The binder, an antibody Fv, covered a mixed surface on a DUF2511 domain-containing protein from Serratia. The patch took in a proline-containing loop toward the N-terminus, several strands with their connecting turns, and a short helix with the loop that followed it.

Target sequence: MKKILTTVLLTALFFSPVSFAKPPQVIEKSEYKGQWPFSFKEGALQCIKGGAFVLDYDSGKMYALTGLARSIASRVGALPLEPDSEVWLDDPNDPGSKISLSNMTSKALALCDE

Starting Fv: VH: QVQLQESGPGLVKPSETLSLTCTVSGFSITSDHLHWVRQAPGKGLEWLGVIGIDGDTFYNTPFTSRLTISVDTSKNQFSLKLSSVTAADTAVYYCARGDPRQLAHWGQGTLVTVSS VL: EIVLTQSPDFQSVTPKEKVTITCRASQSVYINLHWYQQKPDQSPKLLIKHVFTLDSGIPSRFSGSGSGTDFTLTINSLEAEDAATYYCQQSFDDPFTFGQGTKLEIK

Computed backbone of the complex, before any changes:
């Protein structure tokens, strides 16, 4: 009995979107509009494998800004950003709270959209 | 001060398992990513793998079936096991502390010779 | 995996002169590139992190430049103690990879 193998085209165009994130975005405290959340004064936002990260230029340490970034941090040599970290500043206008990371996180995630 | 020191047998027979320990001081092994790198005589550096602060391990592609990196937090040590060695595995083996993406602190290295 | 290709493999240089070493990546690593120095019979030593930031205690005659796929290590006014092998390393993606090395000798 002939089984007709319909070889449906194996042209699965696999696009590797990995290296196609936008370049790192430099951030500087002196140029930042809003409340600066970090103890360091300059760095870069990066998107790596869909995760958002911030690099501290002075220490060379990189910190995860999103849950995805945290889950892959050890793959790219990044650290979690813990609320008790000295890197993440307390809000002087709201005792007991940390300065919001939402704007930085949004900027970094925008680098993933390619 | 931060120090890393490799230890283990300098001679291993072909087909056996190469086993090395890195003893660290001046930092907790749970605070940084920990790497193994090797260098064949007269050759360049080859990254072997990493154990992250969360305990996850990632190995260079040629080593995924032979390499195990593990940590013993009670002794402030981490180790490398490389199974089924051949003469091609003869190298100086370094342990290194990540900072955390670049290798800021290195052990002195230990030569391991694989010889029949 | 990301391949890093250094040039030249070997260079014999005169003291006090400027030296450049290049590193080319097989795909963009953006700014995730670092430089190491290894003197004979010694462990590698971190020189430059993230293209251009000198590690603590590294002399200012060392500098880095580039981005994306093309990177340069520069030594202004070479000193005799700079005789070593130099490696680039990328941290953009696993596995981390090194260039093959550039050996500098002093005439």
């Amino acid at each position: 009995m002939k089984k007709i193998l319909t070889t449906v085209l194996l042209t699965a165009l696999f696009f590797s979107p990995v290296s196609f994130a936008k370049p790192p975005q430099v951030i500087e405290k002196s140029e930042y509009k809003g409340q600066w959340p970090f103890s360091f004064k300059e760095g870069a936002l990066q998107c790596i494998k869909g995760g958002a990260f911030v690099l501290d230029y002075d220490s060379g340490k990189m910190y995860a800004l999103t849950g995805l970034a945290r889950s892959i941090a050890s793959r790219v040599g990044a650290l979690p950003l813990e609320p008790d970290s000295e890197v993440w500043l307390d809000d002087p206008n709201d005792p007991g709270s940390k300065i919001s990371l939402s704007n930085m996180t949004s900027k970094a995630l925008a680098l993933c959209d390619e | 001060q931060v120090q890393l020191q490799e230890s283990g047998p300098g001679l291993v027979k072909p087909s056996e398992t190469l086993s090395l320990t890195c003893t660290v001081s001046g930092f907790s092994i749970t605070s940084d990513h920990l790497h193994w790198v090797r260098q064949a005589p007269g050759k360049g550096l080859e990254w072997l793998g990493v154990i992250g602060i969360d305990g996850d391990t990632f190995y260079n592609t040629p080593f995924t079936s032979r390499l195990t990196i593990s940590v013993d937090t009670s002794k402030n040590q981490f180790s490398l096991k490389l199974s089924s060695v051949t003469a091609a595995d003869t190298a100086v083996y370094y342990c290194a502390r990540g900072d955390p993406r670049q290798l800021a602190h290195w052990g002195q290295g230990t030569l391991v010779t694989v010889s029949s | 995996e990301i391949v890093l290709t250094q040039s030249p493999d070997f260079q014999s240089v005169t003291p006090k002169e400027k030296v450049t070493i290049t590193c080319r990546a097989s795909q963009s690593v953006y700014i995730n590139l670092h430089w190491y120095q290894q003197k004979p019979d010694q462990s590698p030593k971190l020189l430059i992190k993230h293209v251009f930031t000198l590690d603590s205690g590294i002399p200012s005659r060392f500098s880095g430049s580039g981005s994306g796929t093309d990177f340069t290590l520069t030594i202004n006014s070479l000193e005799a103690e700079d005789a070593a092998t130099y490696y680039c390393q990328q941290s953009f993606d696993d596995p981390f990879t090194f260039g093959q090395g550039t050996k500098l000798e002093i005439k």

All structures and binding outcomes described here came from computational prediction, and none was measured. Residues were numbered sequentially along each chain rather than by an antibody scheme, with binder residues marked VH or VL. Each mutant was compared with the parent sequence, meaning the best design up to that point. The starting Fv could not be placed on the target with confidence.

VH Asp99Gln in CDR-H3, paired with VL Ile31Lys in CDR-L1, lowered predicted affinity. The pair removed a negative charge from one loop and put a positive charge in place of a hydrophobic side chain in the other. Neither parent nor mutant had a reliable pose, so contacts could not explain the result.

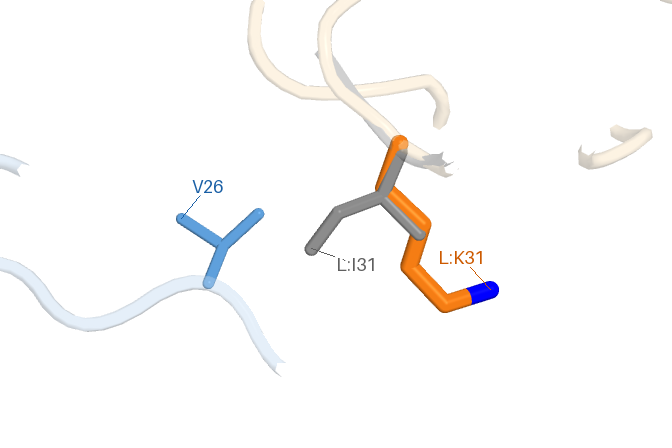
VL Ile31Lys near target Val26, with the old binder laid onto the new pose, the old side chain in gray, the new one in orange and the target in blue. Throughout, dashed lines are the polar contacts of just the one model drawn; some don't hold up in repeat predictions, and the text doesn't count them.

With VH Asp99Arg and the CDR-L3 mutation VL Phe92Tyr, computed binding went down. One mutation reversed a charge and the other added a hydroxyl to an aromatic ring. The placement stayed uncertain, and their effects could not be separated.

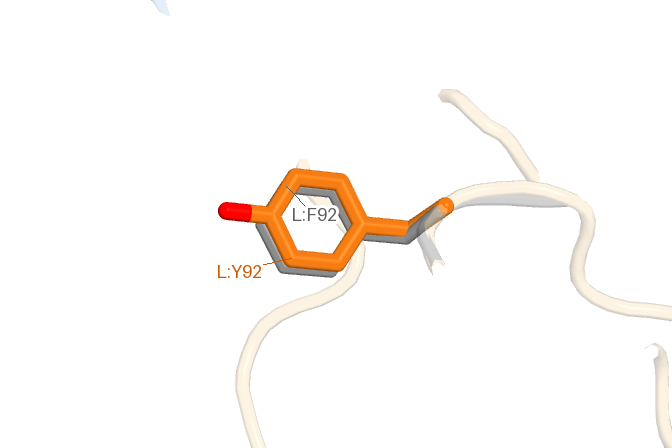
VL Phe92Tyr, with the old binder laid onto the new pose and no target residue close enough to draw.

The predicted effect of VH His33Lys, in CDR-H1, was negative. A compact ring gave way to a long, flexible, positively charged side chain, but there was no dependable model of what either one touched.

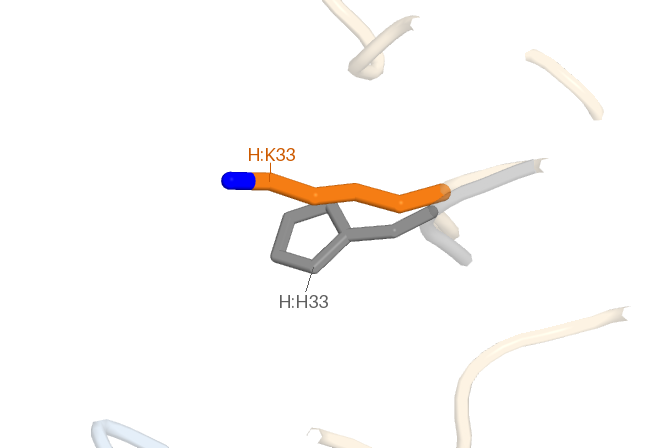
VH His33Lys, with the old binder superimposed on the new pose and no target residue within drawing range.

VL Tyr30Asp, in CDR-L1, made predicted binding weaker. Trading a broad aromatic face for a small carboxylate may have removed useful packing surface, although no trustworthy pose was available to support that inference.

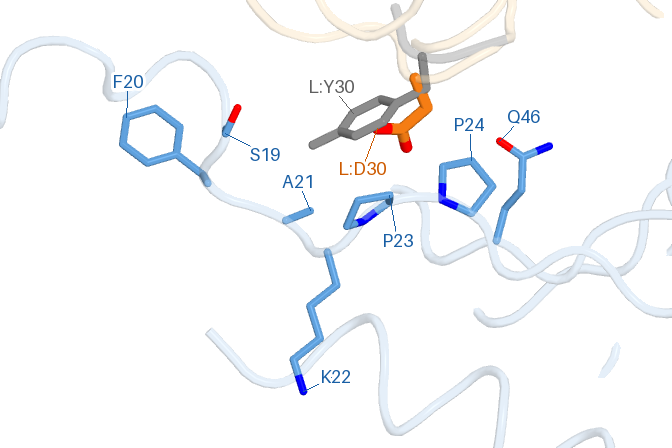
VL Tyr30Asp beside target Ser19 through Pro24 and Gln46.

Predicted affinity fell when VH Val50Tyr and VH Ile53Val were combined in CDR-H2. The first added considerable bulk and the second shortened a branched side chain by one carbon. The binding mode remained unresolved, as did the cause of the loss.

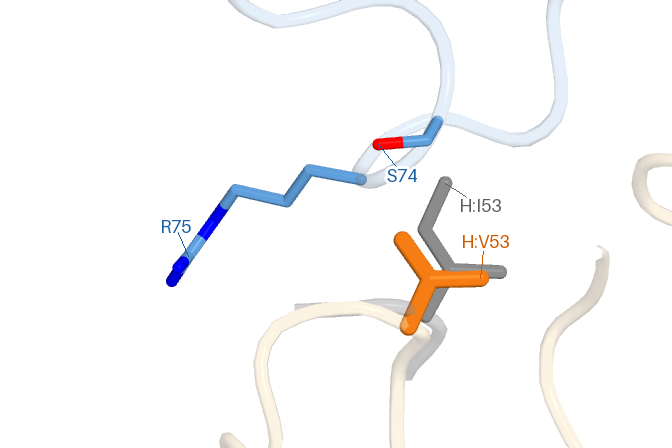
VH Ile53Val near target Ser74 and Arg75, with the old binder laid onto the new pose.

For VL Tyr30Phe with VL Asp94Leu, predicted affinity decreased. Both mutations removed polar groups, a hydroxyl from CDR-L1 and a carboxylate from CDR-L3. The more hydrophobic Fv still found no well-defined position on the target.

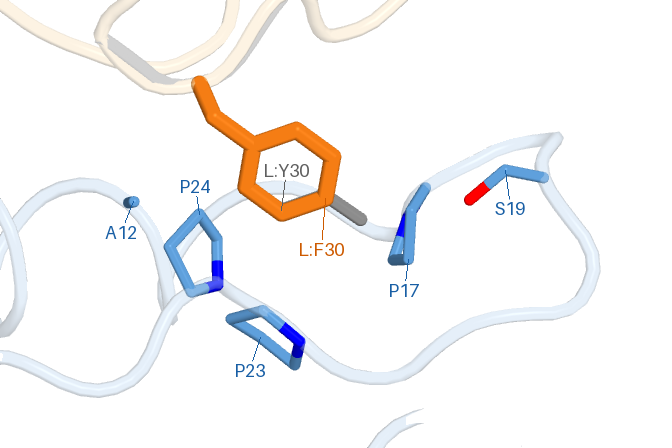
VL Tyr30Phe near target Ala12, Pro17, Ser19, Pro23 and Pro24, with the old binder superimposed on the new pose.

VH Asp56Asn in CDR-H2, together with VL Phe92Tyr, had a negative predicted effect. These mutations largely preserved shape while neutralizing a charge and adding a hydroxyl, and the model was too uncertain to show which mattered. The starting Fv remained the parent sequence.

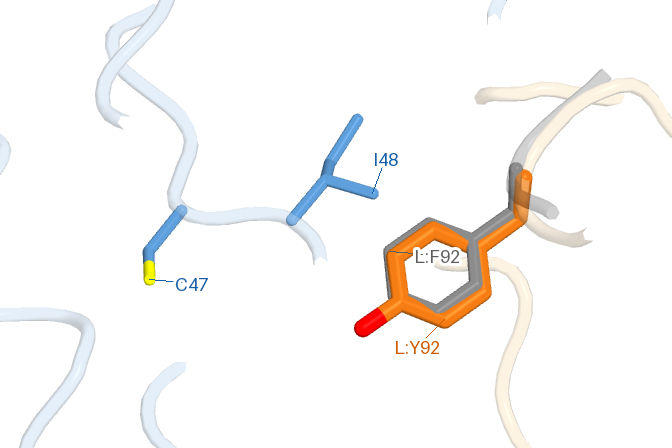
VL Phe92Tyr near target Cys47 and Ile48, with the old binder laid onto the new pose.

VH Arg101Ser, in CDR-H3, raised predicted affinity. The Fv now adopted a confident pose in which VH Ser101 hydrogen-bonded to the backbone of target Gly77, just past the helix, through both its own backbone and its side chain. Glycine leaves its main chain accessible, and a small polar residue could plausibly approach where a long, charged arginine could not. This mutant became the parent sequence.

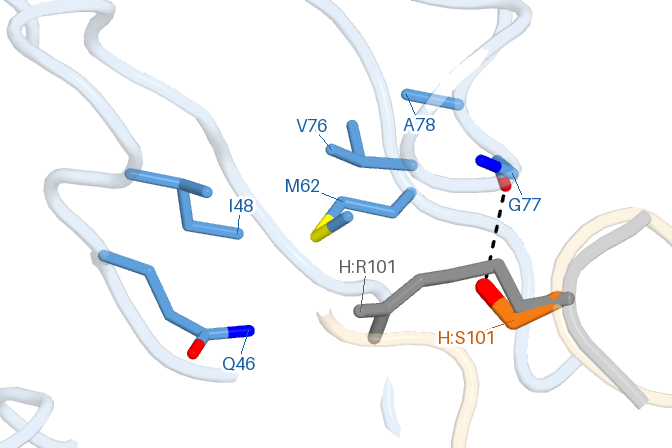
VH Arg101Ser with target Gln46, Ile48, Met62, Val76, Gly77 and Ala78.

The framework mutation VL Lys49His left computed binding about the same. The lysine had donated a hydrogen bond to the backbone of target Ser59, whereas histidine only grazed the turn from target Tyr57 to Gly60. Packing between VL Phe96 and target Val76 also disappeared. Neither contact seemed essential, but the mutation brought no gain and was not kept.

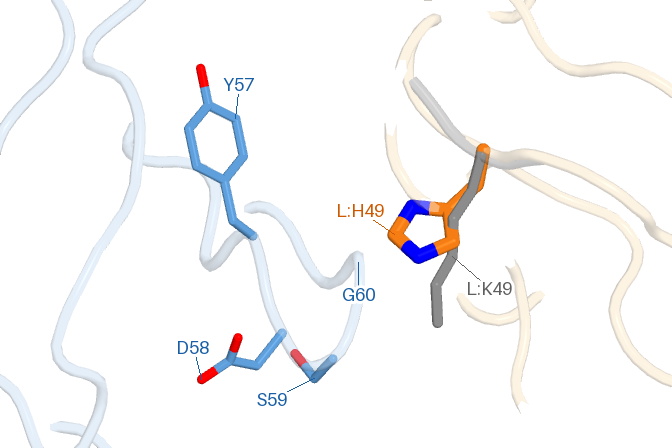
VL Lys49His beside target Tyr57, Asp58, Ser59 and Gly60.

With VL Tyr30Ile, predicted affinity was essentially unchanged. Tyrosine had hydrogen-bonded to the backbone of target Ala21 and rested against Ala21, Pro23 and Pro24. Isoleucine retained only the packing with Ala21 and Pro24, which suggested that nonpolar contact with this loop could suffice. The parent sequence kept its tyrosine.

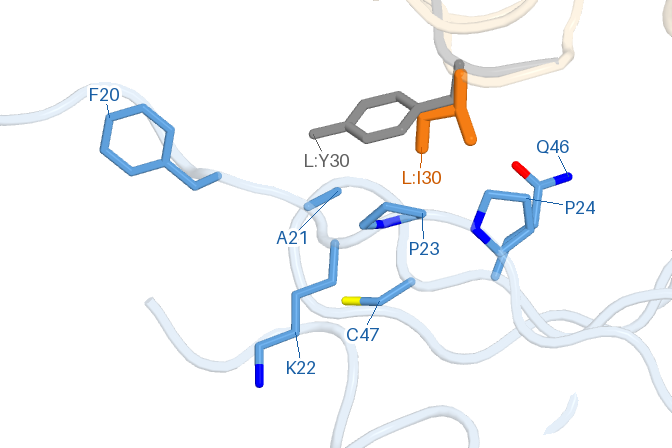
VL Tyr30Ile with target Phe20 through Pro24, Gln46 and Cys47.

VL Asp94Glu made predicted binding much weaker. Aspartate had lain against target Arg75 in the helix, with a hydrogen bond between their backbones, and the mutant could no longer be placed reliably. Since the charge was preserved, the extra methylene was the likely problem, perhaps because it disturbed a close fit between CDR-L3 and the helix.

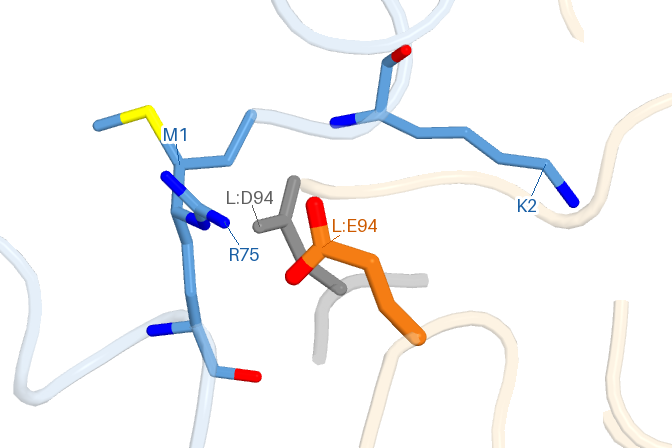
VL Asp94Glu with target Met1, Lys2 and Arg75.

Computed binding went up sharply with VL Phe96Trp in CDR-L3. Phenylalanine had leaned on target Val76, while tryptophan packed against Gly77 and hydrogen-bonded to the backbone of Arg75. Its indole offered a larger face and an NH donor, which probably suited the end of a helix, where backbone carbonyls often lack partners.

The gain came despite the loss of a salt bridge between VH Asp32 and target Lys61, and of packing by VH His33 on target Gly77 and VH Ile53 on target Pro80. VL Phe96Trp joined VH Arg101Ser in the parent sequence.

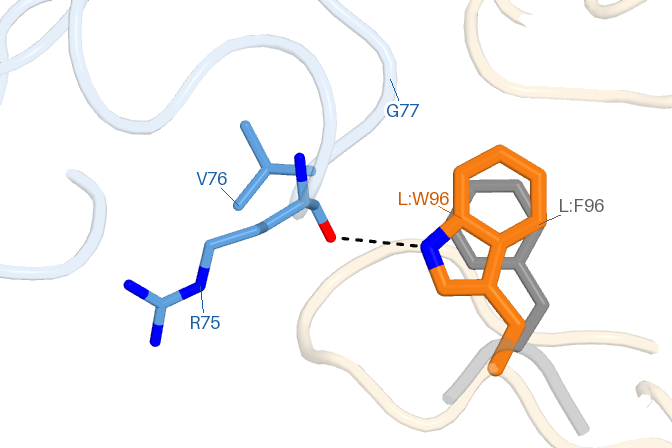
VL Phe96Trp with target Arg75, Val76 and Gly77.

The predicted effect of VH His33Leu was strongly negative. Histidine had touched target Ser74 and formed a hydrogen bond to the backbone of Ala78. Leucine packed against Ser74 and Gly77 but could not supply that bond. Lysine had also fared worse here, albeit in an uncertain pose, so the position appeared to favor a compact ring with a well-placed polar atom.

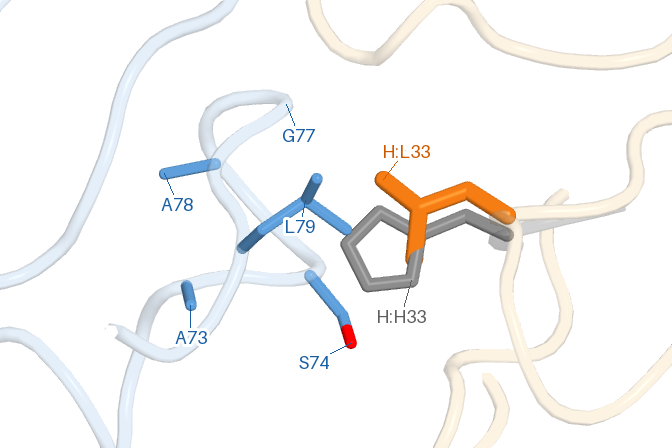
VH His33Leu with target Ala73, Ser74, Gly77, Ala78 and Leu79.

On introducing VL Asp94Arg, predicted affinity fell steeply. In the current parent sequence, the aspartate both packed against target Arg75 and formed a salt bridge with it, whereas the mutant had no settled binding mode. Repulsion between the arginines was a reasonable explanation, though the glutamate result suggested that added length contributed too.

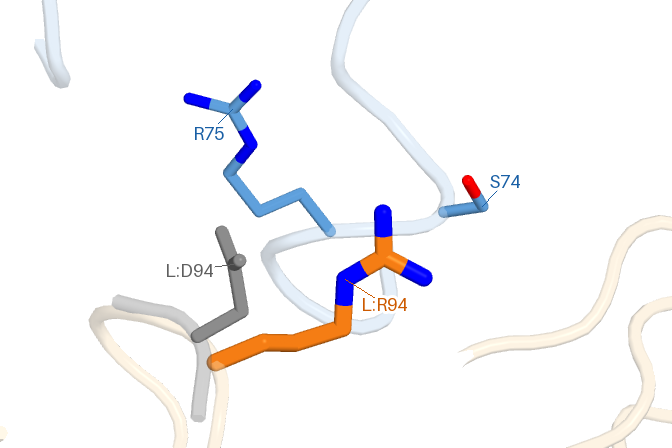
VL Asp94Arg with target Ser74 and Arg75.

Combining VL Tyr30Trp with VL Asp94Glu greatly decreased predicted affinity. Tryptophan lay along target Lys22, Pro23 and Pro24, giving up the tyrosine's contacts with Ala21. Glutamate still touched target Arg75 but made no salt bridge. Elsewhere, VH Ser101 lost a hydrogen bond to the backbone of target Gly77, while VH His33 regained packing there. Glutamate had been damaging alone and was the stronger suspect, but a cost from tryptophan could not be excluded.

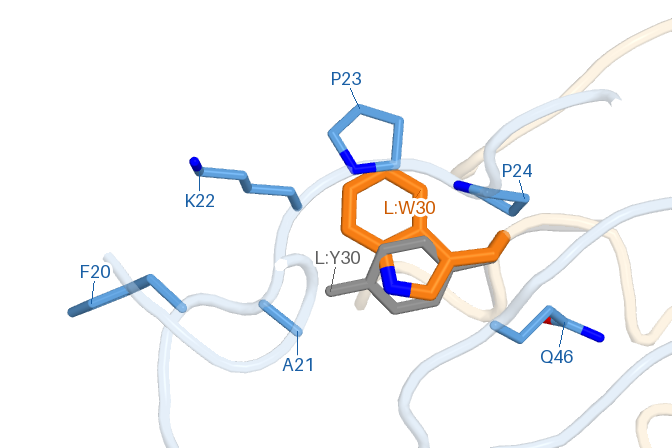
VL Tyr30Trp with target Phe20 through Pro24 and Gln46.

VL Thr53Ile in CDR-L2, together with VL Phe92Tyr, made predicted binding much stronger. Threonine had only brushed target Tyr57 and Asp58. Isoleucine packed against Tyr57 and Gly60, and neighboring VL Phe52 also came to rest on Tyr57. At VL position 92, tyrosine contacted target Ile48 as phenylalanine had.

Better hydrophobic cover of target Tyr57 was a plausible source of the gain, especially as VL Phe92Tyr had appeared in earlier unfavorable pairs. Neither mutation was tested alone, however, so the credit could not be divided. Both were carried forward.

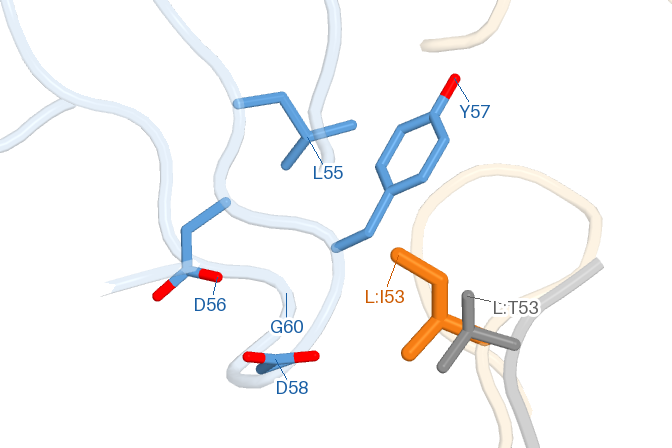
VL Thr53Ile with target Leu55, Asp56, Tyr57, Asp58 and Gly60.

The best design of the series carried VH Arg101Ser with VL Thr53Ile, Phe92Tyr and Phe96Trp. Its predicted binding was far stronger than that of the starting Fv, and its interface was modelled with confidence.

Best design: VH: QVQLQESGPGLVKPSETLSLTCTVSGFSITSDHLHWVRQAPGKGLEWLGVIGIDGDTFYNTPFTSRLTISVDTSKNQFSLKLSSVTAADTAVYYCARGDPSQLAHWGQGTLVTVSS VL: EIVLTQSPDFQSVTPKEKVTITCRASQSVYINLHWYQQKPDQSPKLLIKHVFILDSGIPSRFSGSGSGTDFTLTINSLEAEDAATYYCQQSYDDPWTFGQGTKLEIK

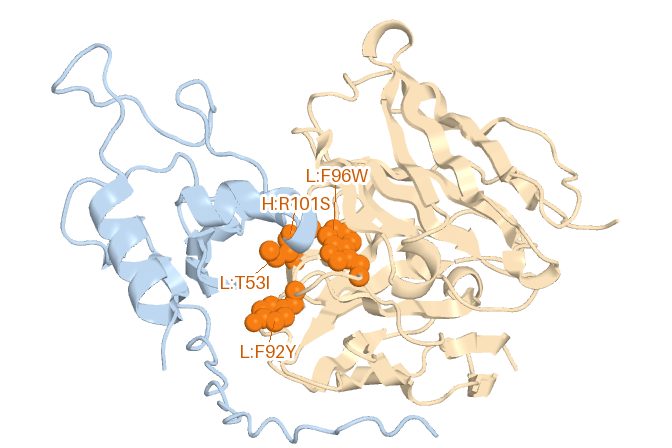
The whole final complex, with the target in pale blue, the binder in pale orange and the side chains that differ from the start as orange spheres.

Overall, the predictions favored a close polar fit around target Ser74 to Ala78, much of it to the backbone. This meant a small hydrogen-bonding residue at VH 101 facing target Gly77, histidine at VH 33 reaching Ala78, and tryptophan at VL 96 bonding to Arg75. A short acidic side chain at VL 94 paired with the same arginine. VH Phe58 and VH Pro100 added packing in this region but were never varied.

On the strands and turns, the favored design placed hydrophobic side chains at VL 52 and 53 against target Tyr57, and an aromatic ring at VL 92 against target Ile48. It also had salt bridges from VH Asp99 to target Lys61 and from VL Asp93 to target Lys49, whose individual worth was not isolated. There was more latitude at VL 30, where tyrosine or isoleucine served against the target's proline-containing loop, and at VL 49, which accepted lysine or histidine.

The predictions argued against arginine at VH 101, leucine or lysine at VH 33 and aspartate at VL 30. They also disfavored the longer side chains tried at VL 94, even the one that kept the negative charge.